# Tuning a nanobody against a DUF4288 protein

The target is a DUF4288 domain-containing protein from Gammaproteobacteria, possibly one domain of a longer chain.

Target sequence: MFWVIDTKVKVLPQSSLPQDGSTFYFGRSIVPDESRENAVARLTATLEEDFMLVEEVSRVATYDSQQWDTEADEDYETKESYEEARQTGGIVFGCFASELSMED

Its site includes a largely hydrophobic loop from Gly89 to Ser98, another loop from Ser16 to Asp20, and helices bearing the charged Arg42, Glu80 and Glu84.

Starting nanobody: EVQLVESGGGVVQPGGSLRLSCAASGFTIGRSQLYWYRQAAGIERELIASIDGYGNTYYVDSVKGRFTISRDNSENTMYLQMNSLRAEDTGLYYCAAFVFGIENEEPFRTYWGQGTLVTVSS

Predicted structure:
Amino acid sequence: MFWVIDTKVKVLPQSSLPQDGSTFYFGRSIVPDESRENAVARLTATLEEDFMLVEEVSRVATYDSQQWDTEADEDYETKESYEEARQTGGIVFGCFASELSMED
Amino acid sequence: EVQLVESGGGVVQPGGSLRLSCAASGFTIGRSQLYWYRQAAGIERELIASIDGYGNTYYVDSVKGRFTISRDNSENTMYLQMNSLRAEDTGLYYCAAFVFGIENEEPFRTYWGQGTLVTVSS
Repeated sequence: MFWVIDTKVKVLPQSSLPQDGSTFYFGRSIVPDESRENAVARLTATLEEDFMLVEEVSRVATYDSQQWDTEADEDYETKESYEEARQTGGIVFGCFASELSMED
Repeated sequence: EVQLVESGGGVVQPGGSLRLSCAASGFTIGRSQLYWYRQAAGIERELIASIDGYGNTYYVDSVKGRFTISRDNSENTMYLQMNSLRAEDTGLYYCAAFVFGIENEEPFRTYWGQGTLVTVSS
């Protein structure tokens, strides 16, 4: 089972993610797990290892090819991440968009 | 093996333009947070522009309206179009990528190019 999880994270100065002055970043990750709760816990722990603190989990859904089958860049990234997670069996992270970059 | 290779630097007069390229290999840039930094002599590297996988961009105030970051996923290459160049834009320009991996390997890595020199002189 593959979970599509959208997060709002606070990125601390110690993170290896290059920062643009934003406090919050928004990302979508694919987590292969049988349990919704375990999927969220594993994702949260992995992000926190790089000082990306989860402030909000805005979506938790199972991957369904019908939901992400549009030509939109967001859907295309989600499909690519799913295919990689299926091939590798691990968590796959998409891009984390900064709040400042999204205002433009 | 991940590599970033910058090109397009050179000498230009104030008011001129340059286009920098950053060719990536060993990963697909469409999954990456991509950045341009510059470093003047004796100063720390500074972030000047970024682009994410969704196409959202950010620029520091000193380059906003003059510089444009872009990406060509089919060429696996990022660009920086620099217009209205000033003497204070002189420096070594680096591209960087924050690459998201999988849980069982290094999940987060930042890769850096070697830099390309831009000199703006009258």

Numbering runs sequentially along each chain rather than by an antibody scheme. All structures and binding effects here are computed, not measured. The starting nanobody has no reliable predicted position on the target, so its contacts are unknown.

## 1. Y35L and P107T

Let's talk about Y35L in CDR1 and P107T in CDR3. Together they are predicted to hurt binding. They remove an aromatic ring and a backbone constraint, but with no dependable complex, contacts cannot explain the result.

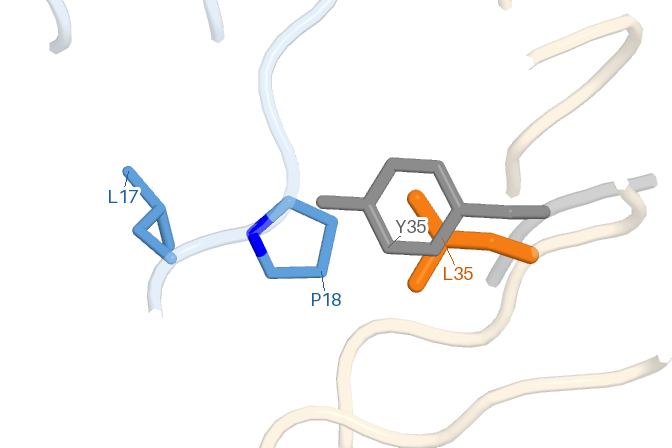
Y35L, with the old side chain gray, the new one orange, and target Leu17 and Pro18 blue. The close-ups each come from a single predicted structure, whose polar contacts are dashed; only those that persist from model to model count as bonds in the text.

## 2. R31K, N56D and F100M

This variant changes each CDR of the start. Per the model, binding moves downward. Its placement remains uncertain, leaving the cause open, and the start stays the best design so far.

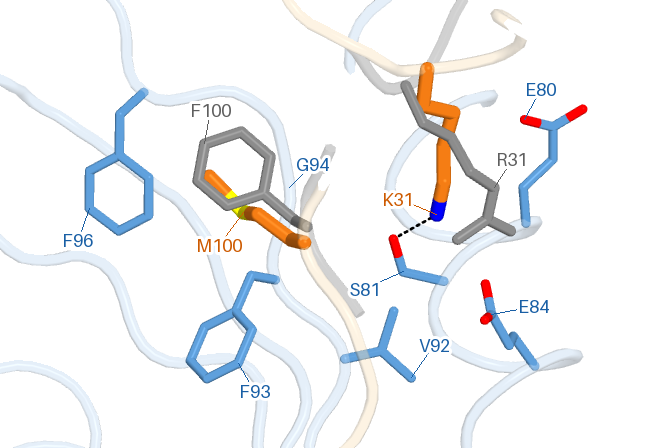
R31K and F100M with target Glu80, Glu84, Phe93 and Phe96.

## 3. D52L, F98R and E103Y

These replacements remove acids from CDR2 and CDR3 and trade a CDR3 ring for arginine. The variant is classed as affinity-reducing in the prediction. Again there is no trustworthy interface to interpret, and nothing is kept.

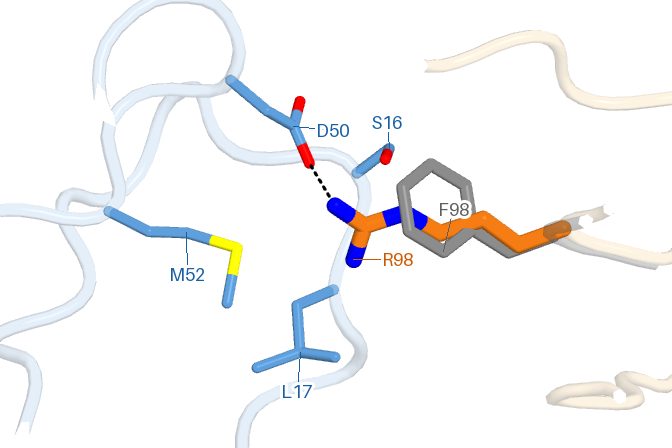
F98R with target Ser16, Leu17, Asp50 and Met52, the old binder laid onto the new pose.

## 4. F100P and I102N

Consider F100P and I102N, which replace bulky hydrophobic residues in CDR3. They are predicted to help binding greatly, and both carry forward.

The nanobody now has a credible placement. Its Pro100 rests against target Phe93 and Gly94, while its Asn102 touches target Val92 and hydrogen-bonds to Glu84. Proline may steady the loop while the amide supplies a polar partner, but neither can be credited alone.

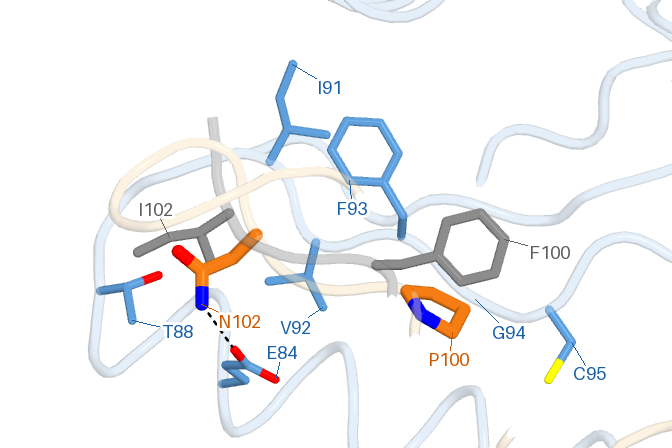
F100P and I102N with target Glu84, Val92, Phe93 and Gly94.

## 5. Y35W and E103L

CDR1's Tyr35 touches target Pro18. CDR3's Glu103 forms a salt bridge with target Arg42, lies against Gly90 and Ile91, and hydrogen-bonds to the Ile91 backbone. Modelled binding after these replacements falls far below the best design so far.

The placement becomes unreliable. Leucine cannot pair with arginine, a plausible cause, although the larger tryptophan may also interfere.

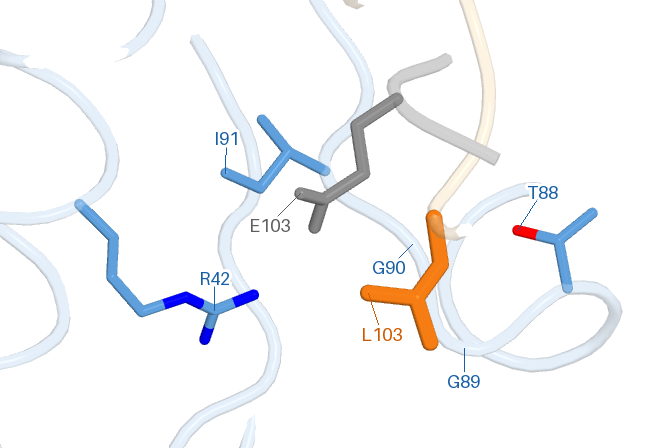
E103L with target Arg42, Gly90 and Ile91.

## 6. R31K, Y54R and G101L

CDR1's Arg31 touches target Glu77. CDR2's Tyr54 hydrogen-bonds to that acid and contacts target Asp73 and Glu74. CDR3's Gly101 shares a backbone hydrogen bond with target Phe93. The computed classification is roughly affinity-neutral, and the variant is set aside.

Lys31 and Arg54 form salt bridges with target Glu84 and Glu77, respectively, and Leu101 keeps the backbone bond. Losses elsewhere, including binder Phe108's contact with target Phe96, may offset the new charge pairs.

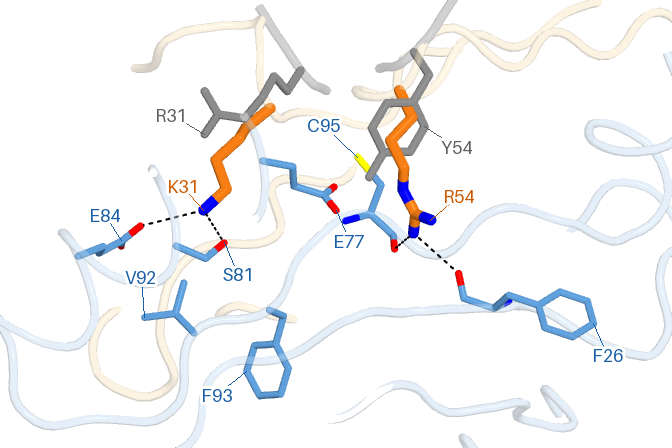
Y54R and R31K with target Phe26, Glu77, Glu84 and Cys95.

## 7. Y54R and T110F

Now take Y54R with T110F. Binder Tyr54 faces the acidic patch just described, and CDR3's Thr110 hydrogen-bonds to the backbone of target Ser16. The pair is expected to hurt binding badly.

Arg54 pairs with target Glu77 but also approaches the target's positive Arg28. Phe110 touches target Pro18 and gives up the hydrogen bond, while binder Gln33 loses target Phe96. Repulsion and lost polar contacts could both contribute.

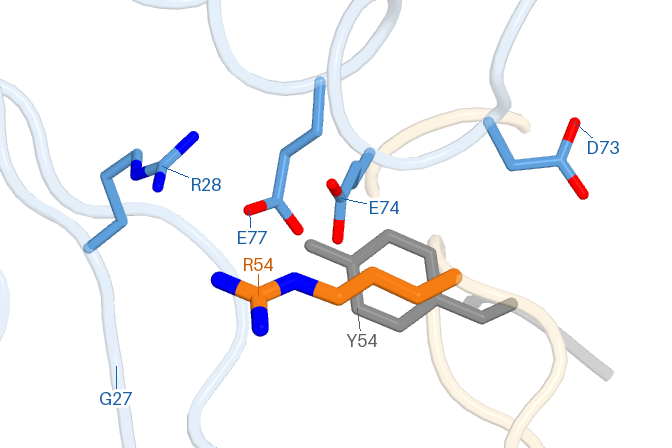
Y54R with target Arg28, Asp73, Glu74 and Glu77.

## 8. Y54Q, Y58T and N104S

In CDR2, Tyr54 meets the acidic patch and Tyr58 lies against target Asp20, Leu100 and Ser101. CDR3's Asn104 hydrogen-bonds to the backbone of target Thr88. Per the model, binding drops steeply.

No reliable complex emerges. Smaller side chains may fail to reach these partners, but the effects cannot be separated.

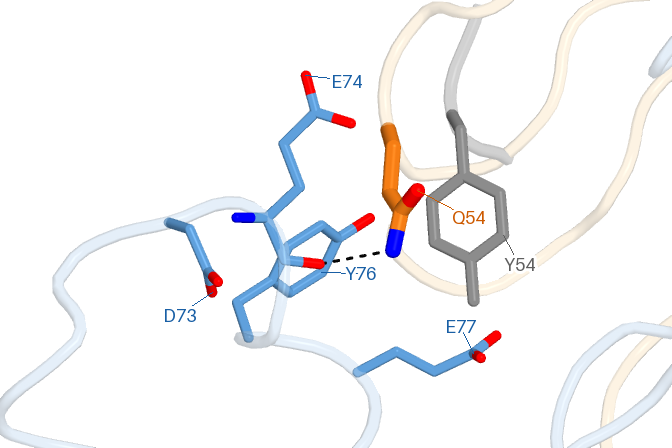
Y54Q with target Asp73, Glu74, Tyr76 and Glu77.

## 9. Y58H, N102D and N104G

Binder Tyr58 and Asn104, with those same contacts, now change alongside Asn102, the partner of target Glu84. The prediction classes this variant as strongly affinity-reducing.

Its position is uncertain. Aspartate would put a negative charge beside target Glu84, a possible penalty on top of altering the ring and loosening the loop with glycine.

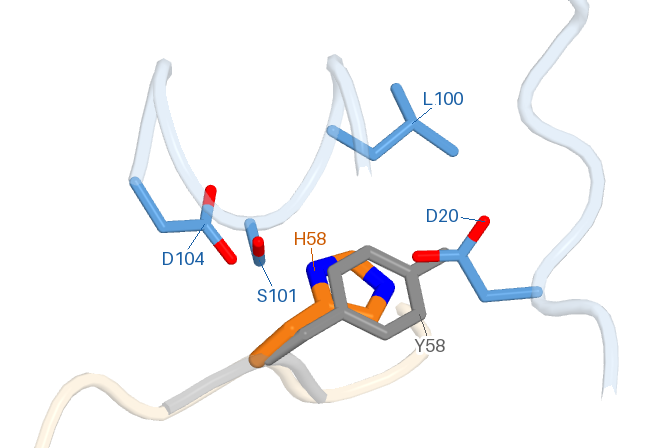
Y58H with target Asp20, Leu100 and Ser101, the variant laid onto the earlier design's pose.

## 10. G101L and F108N

Let's turn to G101L and F108N in CDR3. Gly101 bonds to the backbone of target Phe93, and Phe108 nestles among target Leu47, Asp50, Met52, Phe93 and Phe96. The replacements are predicted to hurt binding severely.

The nanobody no longer settles convincingly. Since G101L is tolerated in variant 6, the likelier cause is a small polar amide replacing a ring in a mostly hydrophobic patch.

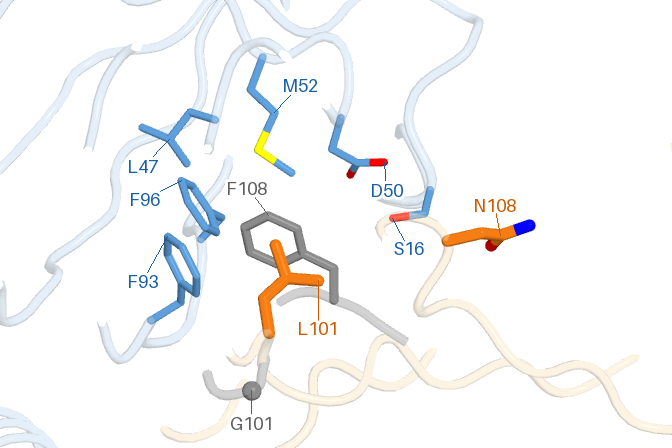
F108N and G101L with target Leu47, Met52, Phe93 and Phe96, the variant laid onto the earlier design's pose.

## 11. R31H and G101I

Binder Arg31 touches target Glu77, and Gly101 holds the backbone of target Phe93. Relative to the best design so far, computed binding moves downward.

His31 contacts target Tyr76 and Glu77, but Ile101 makes no lasting contact. Isoleucine branches closer to the backbone than leucine does, which may disturb the pairing. Losing arginine's charge could also matter.

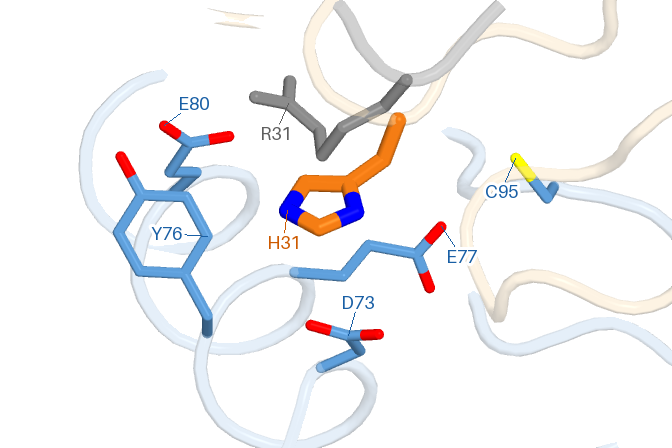
R31H with target Tyr76, Glu77 and Glu80.

## 12. Y54K, Y58K and F98W

The CDR2 tyrosines sit by target Glu77 and Asp20, respectively, and CDR3's Phe98 touches target Ser16, Leu17 and Pro18. The predicted classification is affinity-enhancing, and all three replacements carry forward.

Trp98 keeps those contacts, hydrogen-bonds to target Ser16 and reaches Met52 and Phe96. Lys54 forms a salt bridge with target Glu77, and Lys58 lies against target Asp20 and Gly21. A broader ring and complementary charges plausibly outweigh binder Gln33's lost contacts with target Cys95 and Phe96.

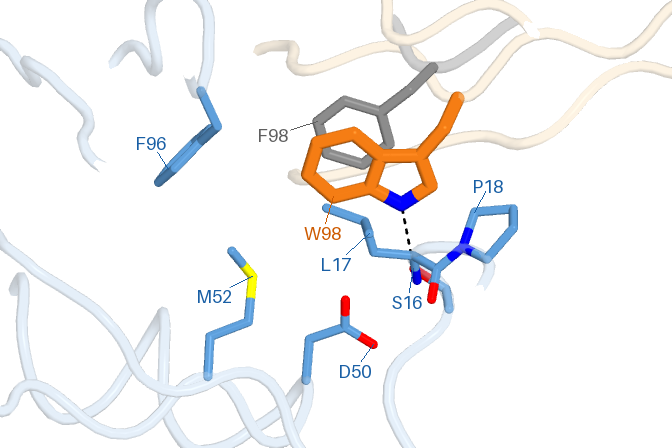
F98W with target Ser16, Pro18, Met52 and Phe96.

## 13. S50D and P100Q

Let's look at S50D and P100Q. CDR2's Ser50 hydrogen-bonds to target Asp20, and CDR3's Pro100 touches target Phe93 and Gly94. Predicted binding hardly changes, so neither is kept.

Binder Asp50 sits near the like charge of target Asp20, and binder Gly101 loses its backbone bond. New hydrogen bonds may compensate: Gln100 reaches the backbone of target Gly94, and Thr110 that of target Ser16.

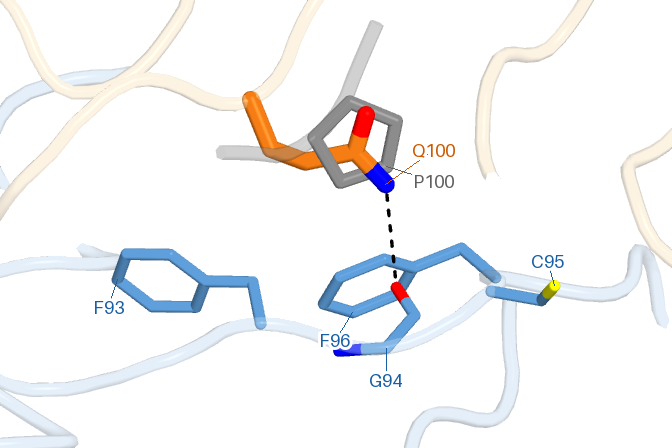
P100Q with target Phe93, Gly94, Cys95 and Phe96.

## 14. N56H and E103L

CDR2's Asn56 only grazes target Ala97, Ser98 and Ser101, whereas Glu103 engages target Arg42, Gly90 and Ile91. Per the model, binding declines.

His56 reaches target Met102, but Leu103 merely brushes the old partners, and binder Gly101 loses its backbone bond. As in variant 5, removing the glutamate probably loosens CDR3, though it is never tested alone.

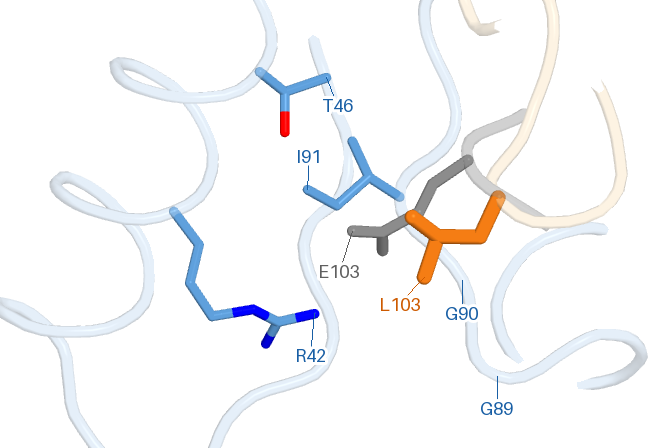
E103L with target Arg42, Gly90 and Ile91.

## 15. G30R and D52Y

CDR1's Gly30 has no consistent contact, while CDR2's Asp52 touches target Ala97 and hydrogen-bonds to the Ser98 backbone. The variant is computed to be affinity-enhancing, and both replacements carry forward.

Arg30 lies against target Tyr76 and forms a salt bridge with Glu80. Tyr52 covers target Phe96, Ala97 and Ser101, and binder Gln33 regains its bond to the Phe96 backbone. The added charge pair and aromatic surface may both help.

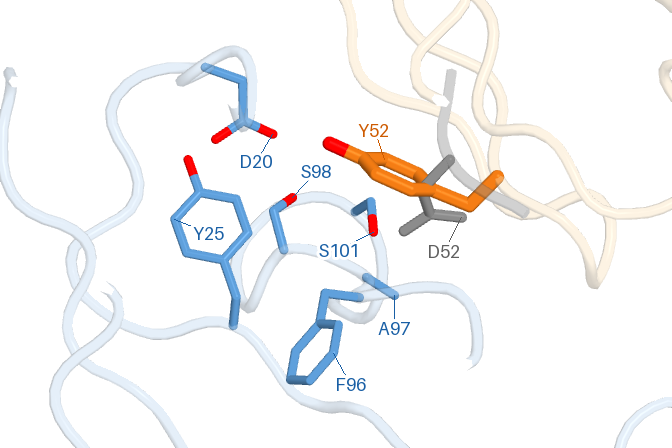
D52Y with target Phe96, Ala97, Ser98 and Ser101.

## 16. R30A and Q33V

Let's talk about R30A and Q33V in CDR1. Arg30 engages target Tyr76 and Glu80, while Gln33 touches target Cys95 and bonds to the Phe96 backbone. The pair is predicted to hurt binding greatly.

Ala30 only skims target Glu77, and Val33 scarcely reaches target Phe96. These short, nonpolar side chains cannot supply the salt bridge or hydrogen bond, which likely explains the drop.

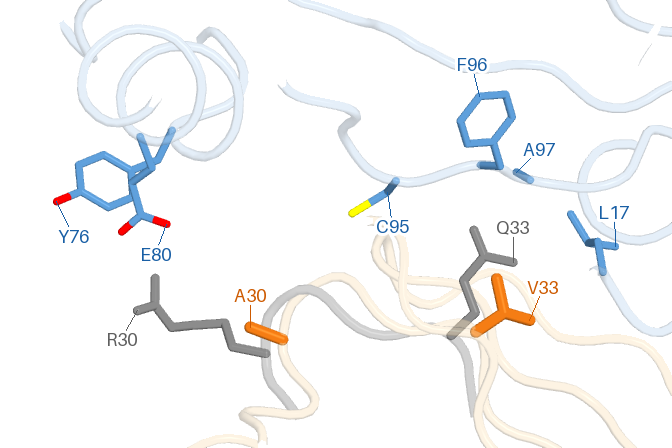
Q33V and R30A with target Tyr76, Glu80, Cys95 and Phe96.

## What this target wants from a binder

The best design overall is variant 15, carrying G30R, D52Y, Y54K, Y58K, F98W, F100P and I102N. It has a confidently modelled interface and is predicted to bind far better than the start.

Final sequence: EVQLVESGGGVVQPGGSLRLSCAASGFTIRRSQLYWYRQAAGIERELIASIYGKGNTKYVDSVKGRFTISRDNSENTMYLQMNSLRAEDTGLYYCAAWVPGNENEEPFRTYWGQGTLVTVSS

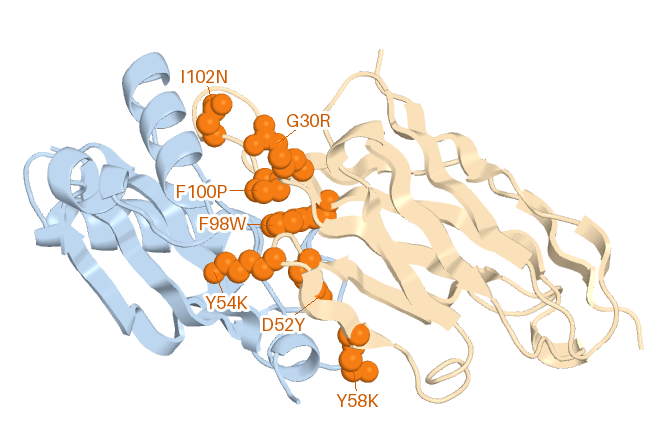
The final complex, with the target pale blue, the binder pale orange, and side chains that differ from the start as orange spheres.

The predictions favor a CDR3 that follows the target loop, with Gly101 and Glu103 pairing with the backbones of target Phe93 and Ile91. They favor an acid at binder position 103 for target Arg42, a neutral amide at 102 for target Glu84, and proline at 100, where glutamine also appears tolerable. Large aromatics suit binder positions 98 and 108, facing target Pro18 and Phe96, and Met52 and Phe93, respectively.

Around this core, they favor positive side chains at binder positions 30 and 31 near target Glu80 and Glu84, with glutamine at 33 and tyrosine at 52 against target Phe96. Binder lysines at 54 and 58 accompany a predicted gain, although Lys54 has no steady contact in the final complex.

The predictions disfavor a hydrophobic residue at binder position 103, an acid at 102, isoleucine at 101, a small polar residue at 108, and short nonpolar side chains at 30 and 33. Because every variant combines replacements, each of these preferences remains an inference.